Student: The target is an HTH arsR-type domain-containing protein from unclassified candidate division NC10. The site mixes greasy and charged side chains across helices, strands and loops. How can a nanobody cover the former without stranding the latter?

Target: MKDMIRLLDALTNPTRMRLVRLLLREELCVCELVDALRTPQYKVSRHLSRLRNIGLVEARRNGRWMYYGIGRRVGLEGFHQDLLKVIDVHLNGSPEVRKDEIRLSRRLTMRRAGHCVVGKTCC

Starting nanobody: EVQLVESGGGTVQPGGSLRLSCEVSGTIFNYLLSGWDRQAPGKQRELVATISFLGYEKYADSVKGRFAISRDKDKNTVYLEMNNLKPEDTAVYYCDVSTSLFRGAEEYRSWGQGTQVTVSS

Tutor: We can follow that through the candidates, though every structure and binding effect is computed rather than measured. Numbering runs sequentially along each chain, without an antibody scheme.

Student: Mutations are always the binder's, so take p.Phe53Leu/p.Arg103Thr. In CDR2, Phe53 rests on the target's Val74 and Gln81; in CDR3, Arg103 grazes its Glu27.

Tutor: Predicted affinity falls sharply, and no reliable pose emerges. Leucine may cover that helical surface too poorly, but the mutations cannot be separated.

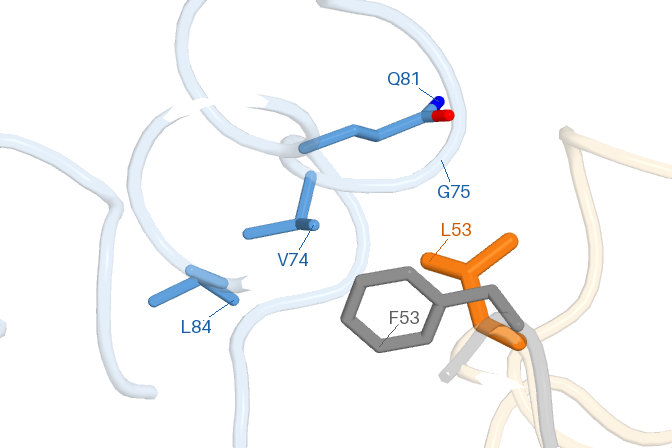
Mutation p.Phe53Leu near Val74 and Gln81, with the old side chain gray, the new one orange and target residues blue. Throughout, dashed lines are the polar contacts of just the one model drawn; the discussion ignores those that don't recur across predictions.

Student: What about p.Thr99Phe/p.Arg103Gln? These CDR3 residues only brush the target's Arg72 and Glu27, respectively.

Tutor: Predicted affinity falls. Phe99 reaches the target's Gly75 and Leu76, and Gln103 remains marginal, but binder Ser100 leaves Arg72. The new ring may displace its neighbour.

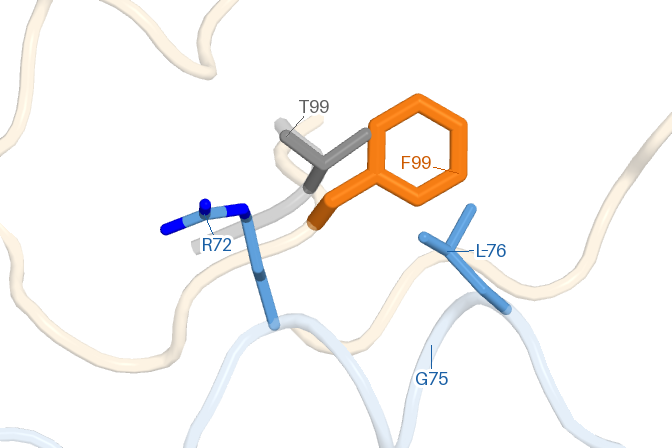
Mutation p.Thr99Phe beside target Arg72, Gly75 and Leu76.

Student: And p.Leu32Asn/p.Gly104Glu? Leu32 in CDR1 lies against the target's Val74 and Gly75, while Gly104 in CDR3 skims its Arg60.

Tutor: There is a large fall in predicted affinity, with no dependable pose. A polar amide plausibly suits that nonpolar patch badly, though glutamate could also contribute.

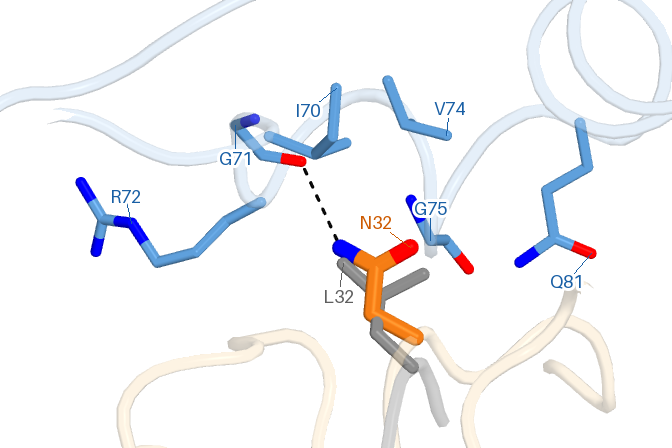
Mutation p.Leu32Asn near target Val74 and Gly75.

Student: Consider p.Phe102Tyr/p.Glu107Asp in CDR3. Phe102 nestles among the target's Glu27, Glu58 to Arg60, and Tyr67 to Gly69; Glu107 forms a salt bridge with Arg60.

Tutor: Predicted affinity falls. Tyr102 hydrogen-bonds to the target's backbone at Leu23 and Ile70 but gives up most strand contacts, and the salt bridge disappears. The hydroxyl may redirect the ring, and aspartate may be too short.

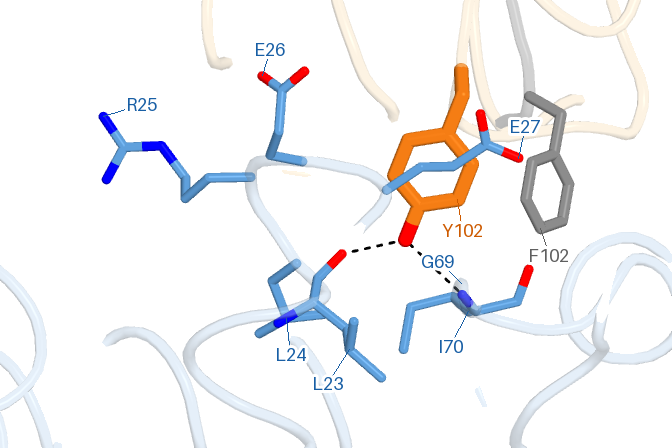
Mutation p.Phe102Tyr with target Leu23, Glu27 and Ile70.

Student: How does p.Ser100Glu/p.Phe102Gln fare? Ser100 touches the target's Arg72, and Phe102 covers those strands.

Tutor: Predicted affinity drops steeply, leaving the pose uncertain. Any attraction between glutamate and arginine probably cannot replace the ring's broad packing.

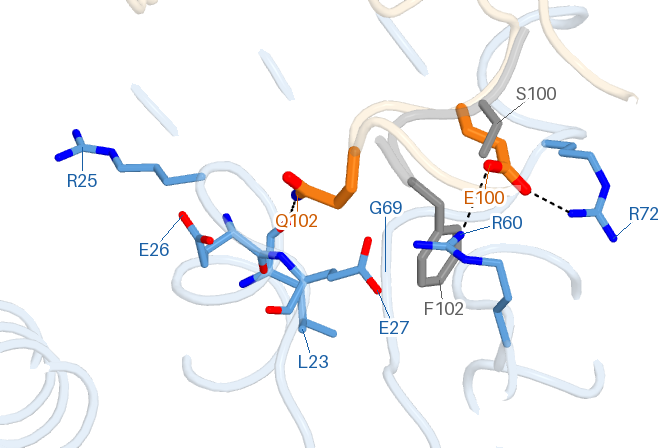
Mutations p.Ser100Glu/p.Phe102Gln near target Glu27, Arg60 and Arg72.

Student: Take p.Tyr56Phe/p.Leu101Phe. Tyr56 in CDR2 packs against and hydrogen-bonds to the target's Arg25 and Asp88; Leu101 in CDR3 meets its Ile70.

Tutor: Predicted affinity rises sharply, making this the running best. Phe56 lies on the target's Leu24 and Arg25, Phe101 spans Leu24, Glu26 and Ile70, and binder Phe53 also reaches Ile70. Wider nonpolar coverage seems to outweigh the lost hydrogen bonds, although neither mutation is tested alone.

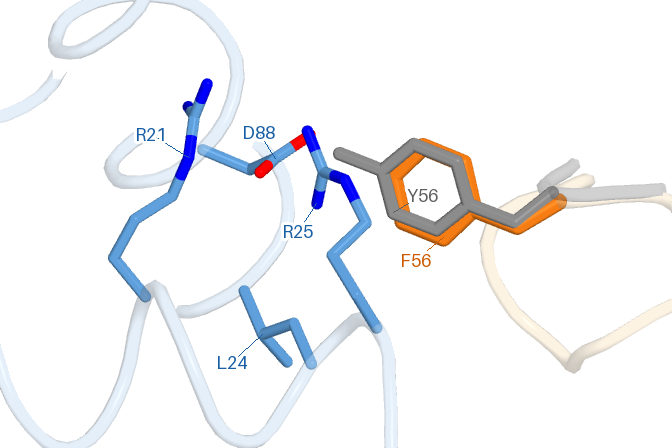
Mutation p.Tyr56Phe beside target Leu24, Arg25 and Asp88.

Student: From there, p.Phe56Tyr/p.Glu107Leu? Phe56 contacts the target's Leu24 and Arg25, and Glu107 pairs with its Arg60.

Tutor: Predicted affinity falls a long way. Tyr56 regains a hydrogen bond to Asp88, but Leu107 finds no stable partner, and binder Phe53 leaves the target's Ile70 and Val74. Losing the charge pair is a likely contributor.

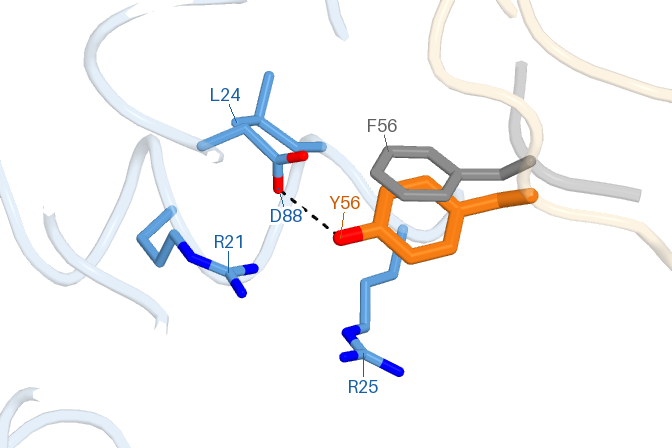
Mutation p.Phe56Tyr near target Arg25 and Asp88.

Student: What of p.Leu32Phe/p.Phe53Met? Both residues touch the target's Val74, with Leu32 also on Gly75 and Phe53 on Ile70 and Gln81.

Tutor: The fall in predicted affinity is large, and no convincing pose forms. Both replacements are hydrophobic, which suggests that shape matters here too.

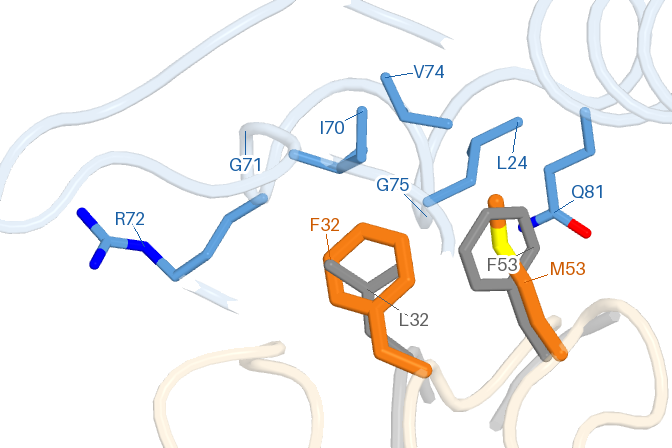
Mutations p.Leu32Phe/p.Phe53Met around target Ile70, Val74 and Gln81.

Student: And p.Phe101Ser/p.Phe102Tyr? Phe101 covers the target's Leu24, Glu26 and Ile70, and Phe102 its strands.

Tutor: Predicted affinity plunges, without a trustworthy pose. Serine probably leaves the nonpolar patch bare, while tyrosine may again sit differently.

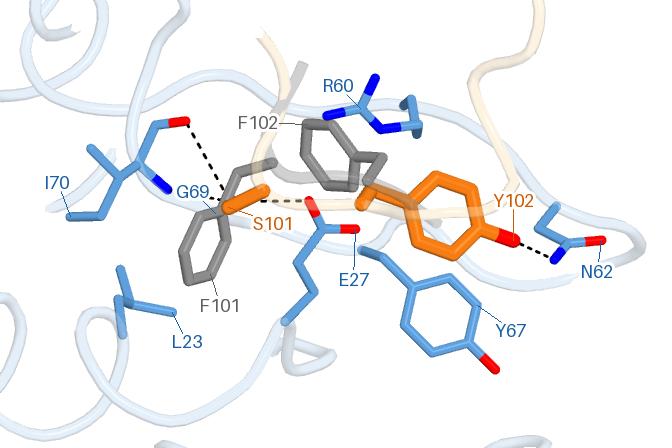
Mutations p.Phe101Ser/p.Phe102Tyr near target Glu27, Tyr67 and Ile70.

Student: Is p.Leu32Ile/p.Gly104Leu tolerated? Leu32 sits on the target's Val74 and Gly75; Gly104 hardly reaches its Arg60.

Tutor: Predicted affinity falls heavily. Ile32 keeps only Val74, Leu104 just grazes Arg60 and Asn62, and binder Phe53, Ser100 and Phe101 each lose a partner. Altered branching or added bulk may unsettle the loops.

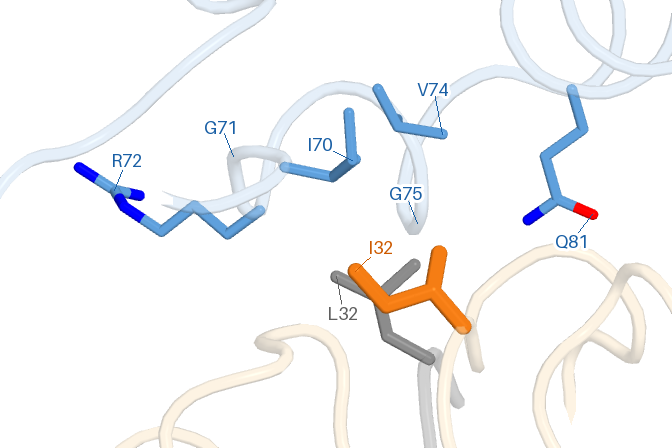
Mutation p.Leu32Ile beside target Val74 and Gly75.

Student: How about p.Phe56Tyr/p.Tyr108Gln? Phe56 rests on the target's Leu24 and Arg25; Tyr108 in CDR3 packs on and hydrogen-bonds to its Arg72.

Tutor: Predicted affinity falls. Tyr56 hydrogen-bonds to the target's Arg21 and Asp88, but Gln108 scarcely meets Arg72, and binder Phe101 leaves Leu24. The new bonds apparently fail to repay the lost packing.

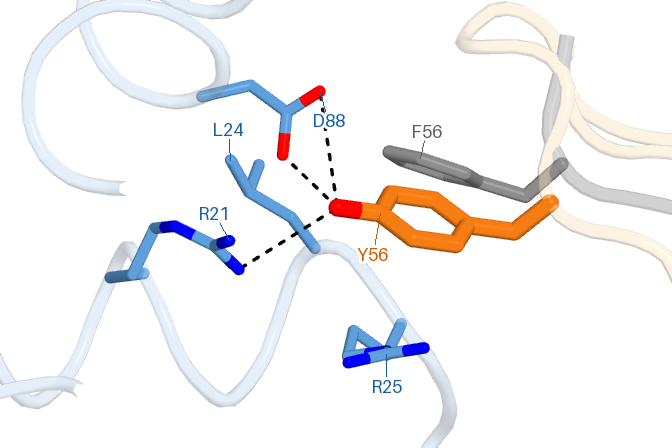
Mutation p.Phe56Tyr with target Arg21, Arg25 and Asp88.

Student: What happens with p.Leu32Ala/p.Phe102Val, at the target's Val74 and Gly75 and on its strands, respectively?

Tutor: A steep fall in predicted affinity comes with a shifted pose. Ala32 has no lasting contact, and Val102 retains only the target's Tyr67. Both seem too small to hold the original arrangement.

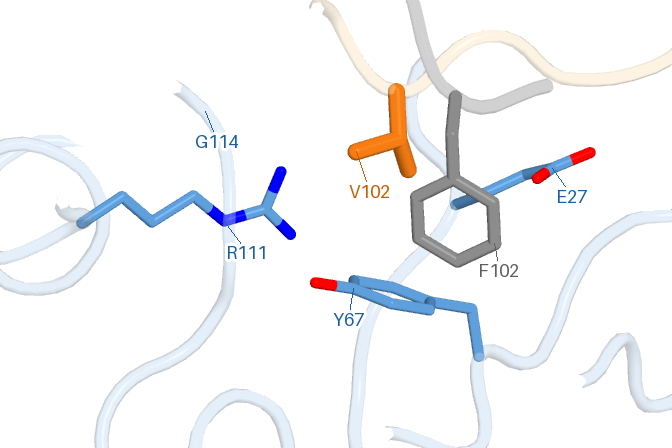
Mutation p.Phe102Val near target Glu27 and Tyr67, with the old binder laid onto the new pose.

Student: Consider p.Phe102Leu/p.Gly104Asp. Phe102 spreads over the target's strands, and Gly104 brushes its Arg60.

Tutor: Predicted affinity falls greatly, and the pose is unresolved. Leucine may lack the flat face this surface favors, or aspartate may disturb the loop.

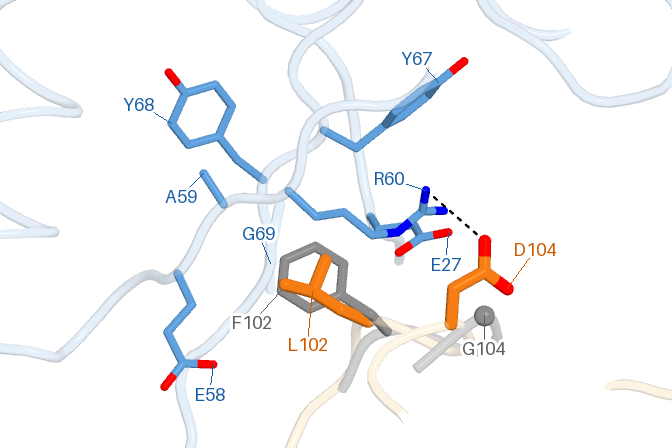
Mutations p.Phe102Leu/p.Gly104Asp near target Arg60 and Tyr67.

Student: And p.Leu32His/p.Thr99Gln? Leu32 contacts the target's Val74 and Gly75, while Thr99 skims its Arg72.

Tutor: Down goes predicted affinity, by a wide margin, with no credible pose. Histidine's polar ring may be a poor match for valine.

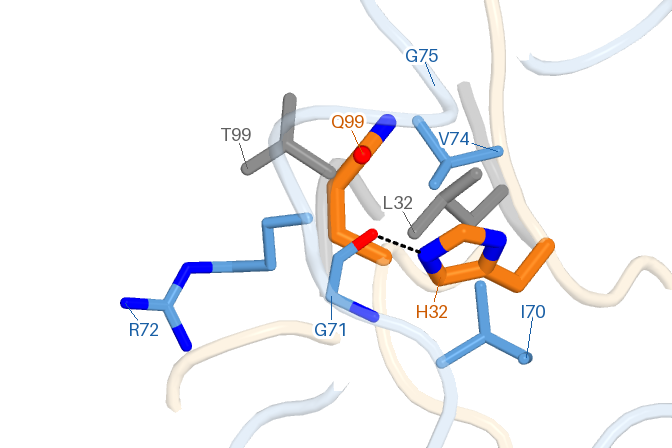
Mutations p.Leu32His/p.Thr99Gln near target Arg72, Val74 and Gly75.

Student: What about p.Leu32His/p.Tyr108Trp, changing that same leucine and the tyrosine bonded to the target's Arg72?

Tutor: Predicted affinity again falls sharply, and no pose is dependable. The shared histidine is the natural suspect, so this says little about tryptophan.

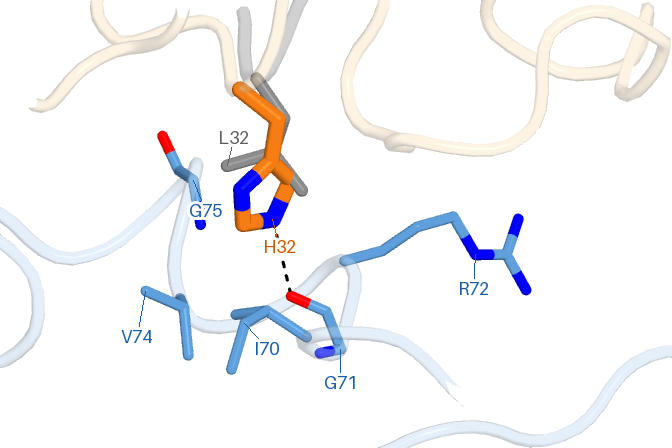
Mutation p.Leu32His beside target Val74 and Gly75.

Student: Take p.Leu54Val/p.Gly104Ser. Leu54 in CDR2 touches the target's Leu24 and Lys85, and Gly104 grazes its Arg60.

Tutor: Predicted affinity rises, and this becomes the running best. Ser104 hydrogen-bonds to the target's Arg60, through its backbone too, and meets Asn62. Val54 keeps Lys85, while binder Phe53 takes up Leu24 and Phe29 packs on Gly78 and Gln81. Serine may add bonding without crowding, and valine may make room, but their shares are unknown.

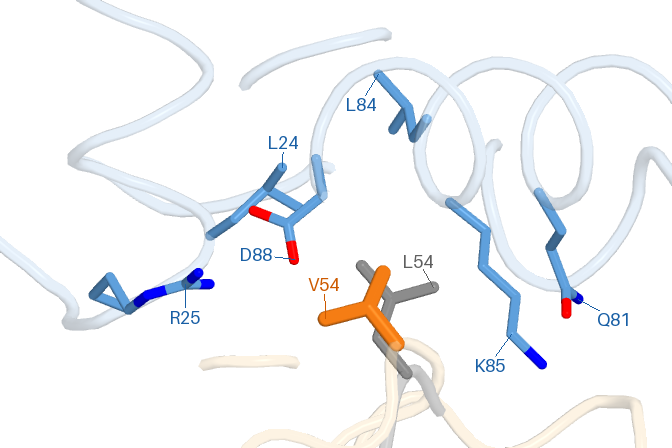
Mutation p.Leu54Val near target Leu24 and Lys85.

Student: From that design, p.Lys58Asp/p.Tyr108Gln? Lys58 in CDR2 pairs with the target's Glu26 and bonds to its Arg25 backbone; Tyr108 lies on Arg72.

Tutor: Predicted affinity falls steeply. Gln108 still touches Arg72, but Asp58 has no steady partner, and binder Phe29 loses Gly78 and Gln81. Reversing the charge near Glu26 probably turns attraction into repulsion.

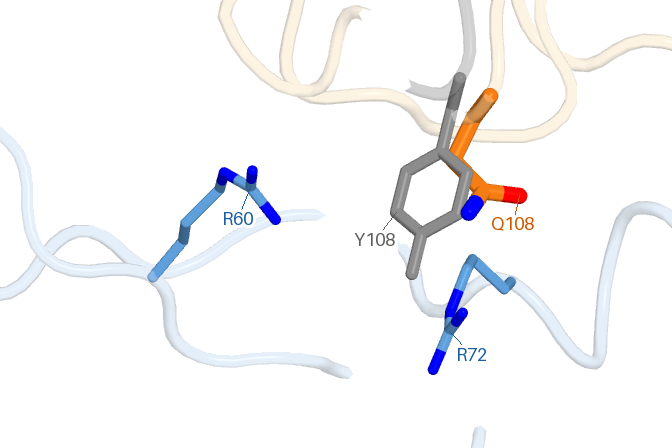
Mutation p.Tyr108Gln with target Arg60 and Arg72.

Student: And p.Phe56Val/p.Ser100Met? Phe56 rests on the target's Arg25, and Ser100 on its Arg72.

Tutor: Predicted affinity suffers a large fall. Both new residues keep those partners, though binder Phe29 loses packing on the target's Gly78 and Gln81. The contacts do not clearly explain so big a change.

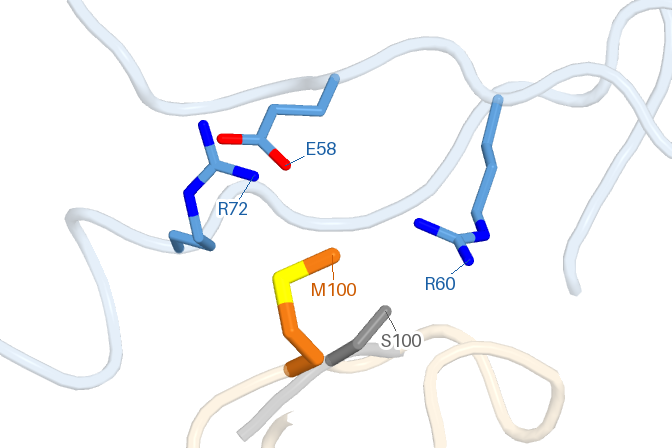
Mutation p.Ser100Met near target Glu58, Arg60 and Arg72.

Student: Which design comes out on top?

Tutor: The one carrying p.Leu54Val/p.Tyr56Phe/p.Leu101Phe/p.Gly104Ser. Its predicted affinity is far above the start's, and its interface is modelled with confidence.

Final nanobody: EVQLVESGGGTVQPGGSLRLSCEVSGTIFNYLLSGWDRQAPGKQRELVATISFVGFEKYADSVKGRFAISRDKDKNTVYLEMNNLKPEDTAVYYCDVSTSFFRSAEEYRSWGQGTQVTVSS

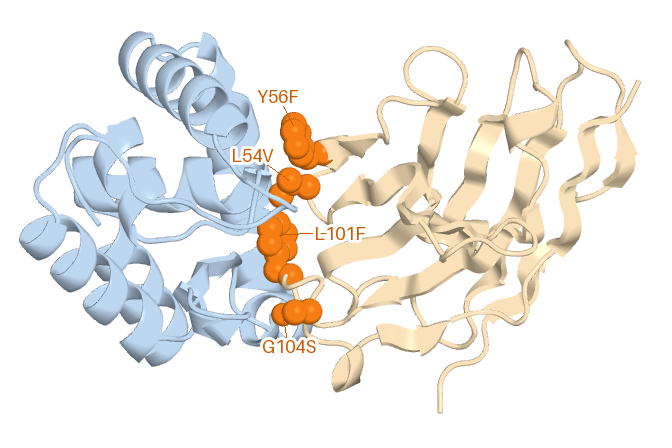
The final complex, target pale blue and binder pale orange, with side chains that differ from the start as orange spheres.

Student: So what does this target want?

Tutor: The predictions favor phenylalanines at binder positions 53 and 101 over the target's Leu24 and Ile70, at 56 against Arg25, and at 102 on the strands. They favor leucine at binder 32 against Val74, with Phe29 and Val54 along the helix bearing Gln81 and Lys85. Among polar contacts, they favor binder Lys58 opposite Glu26, Ser104 and Glu107 at Arg60, and Ser100 and Tyr108 at Arg72.

Because mutations come in pairs, each preference is an inference. Still, the predictions argue against shrinking the rings, replacing the binder's Leu32, breaking either salt bridge, or trading nonpolar packing for extra hydrogen bonds.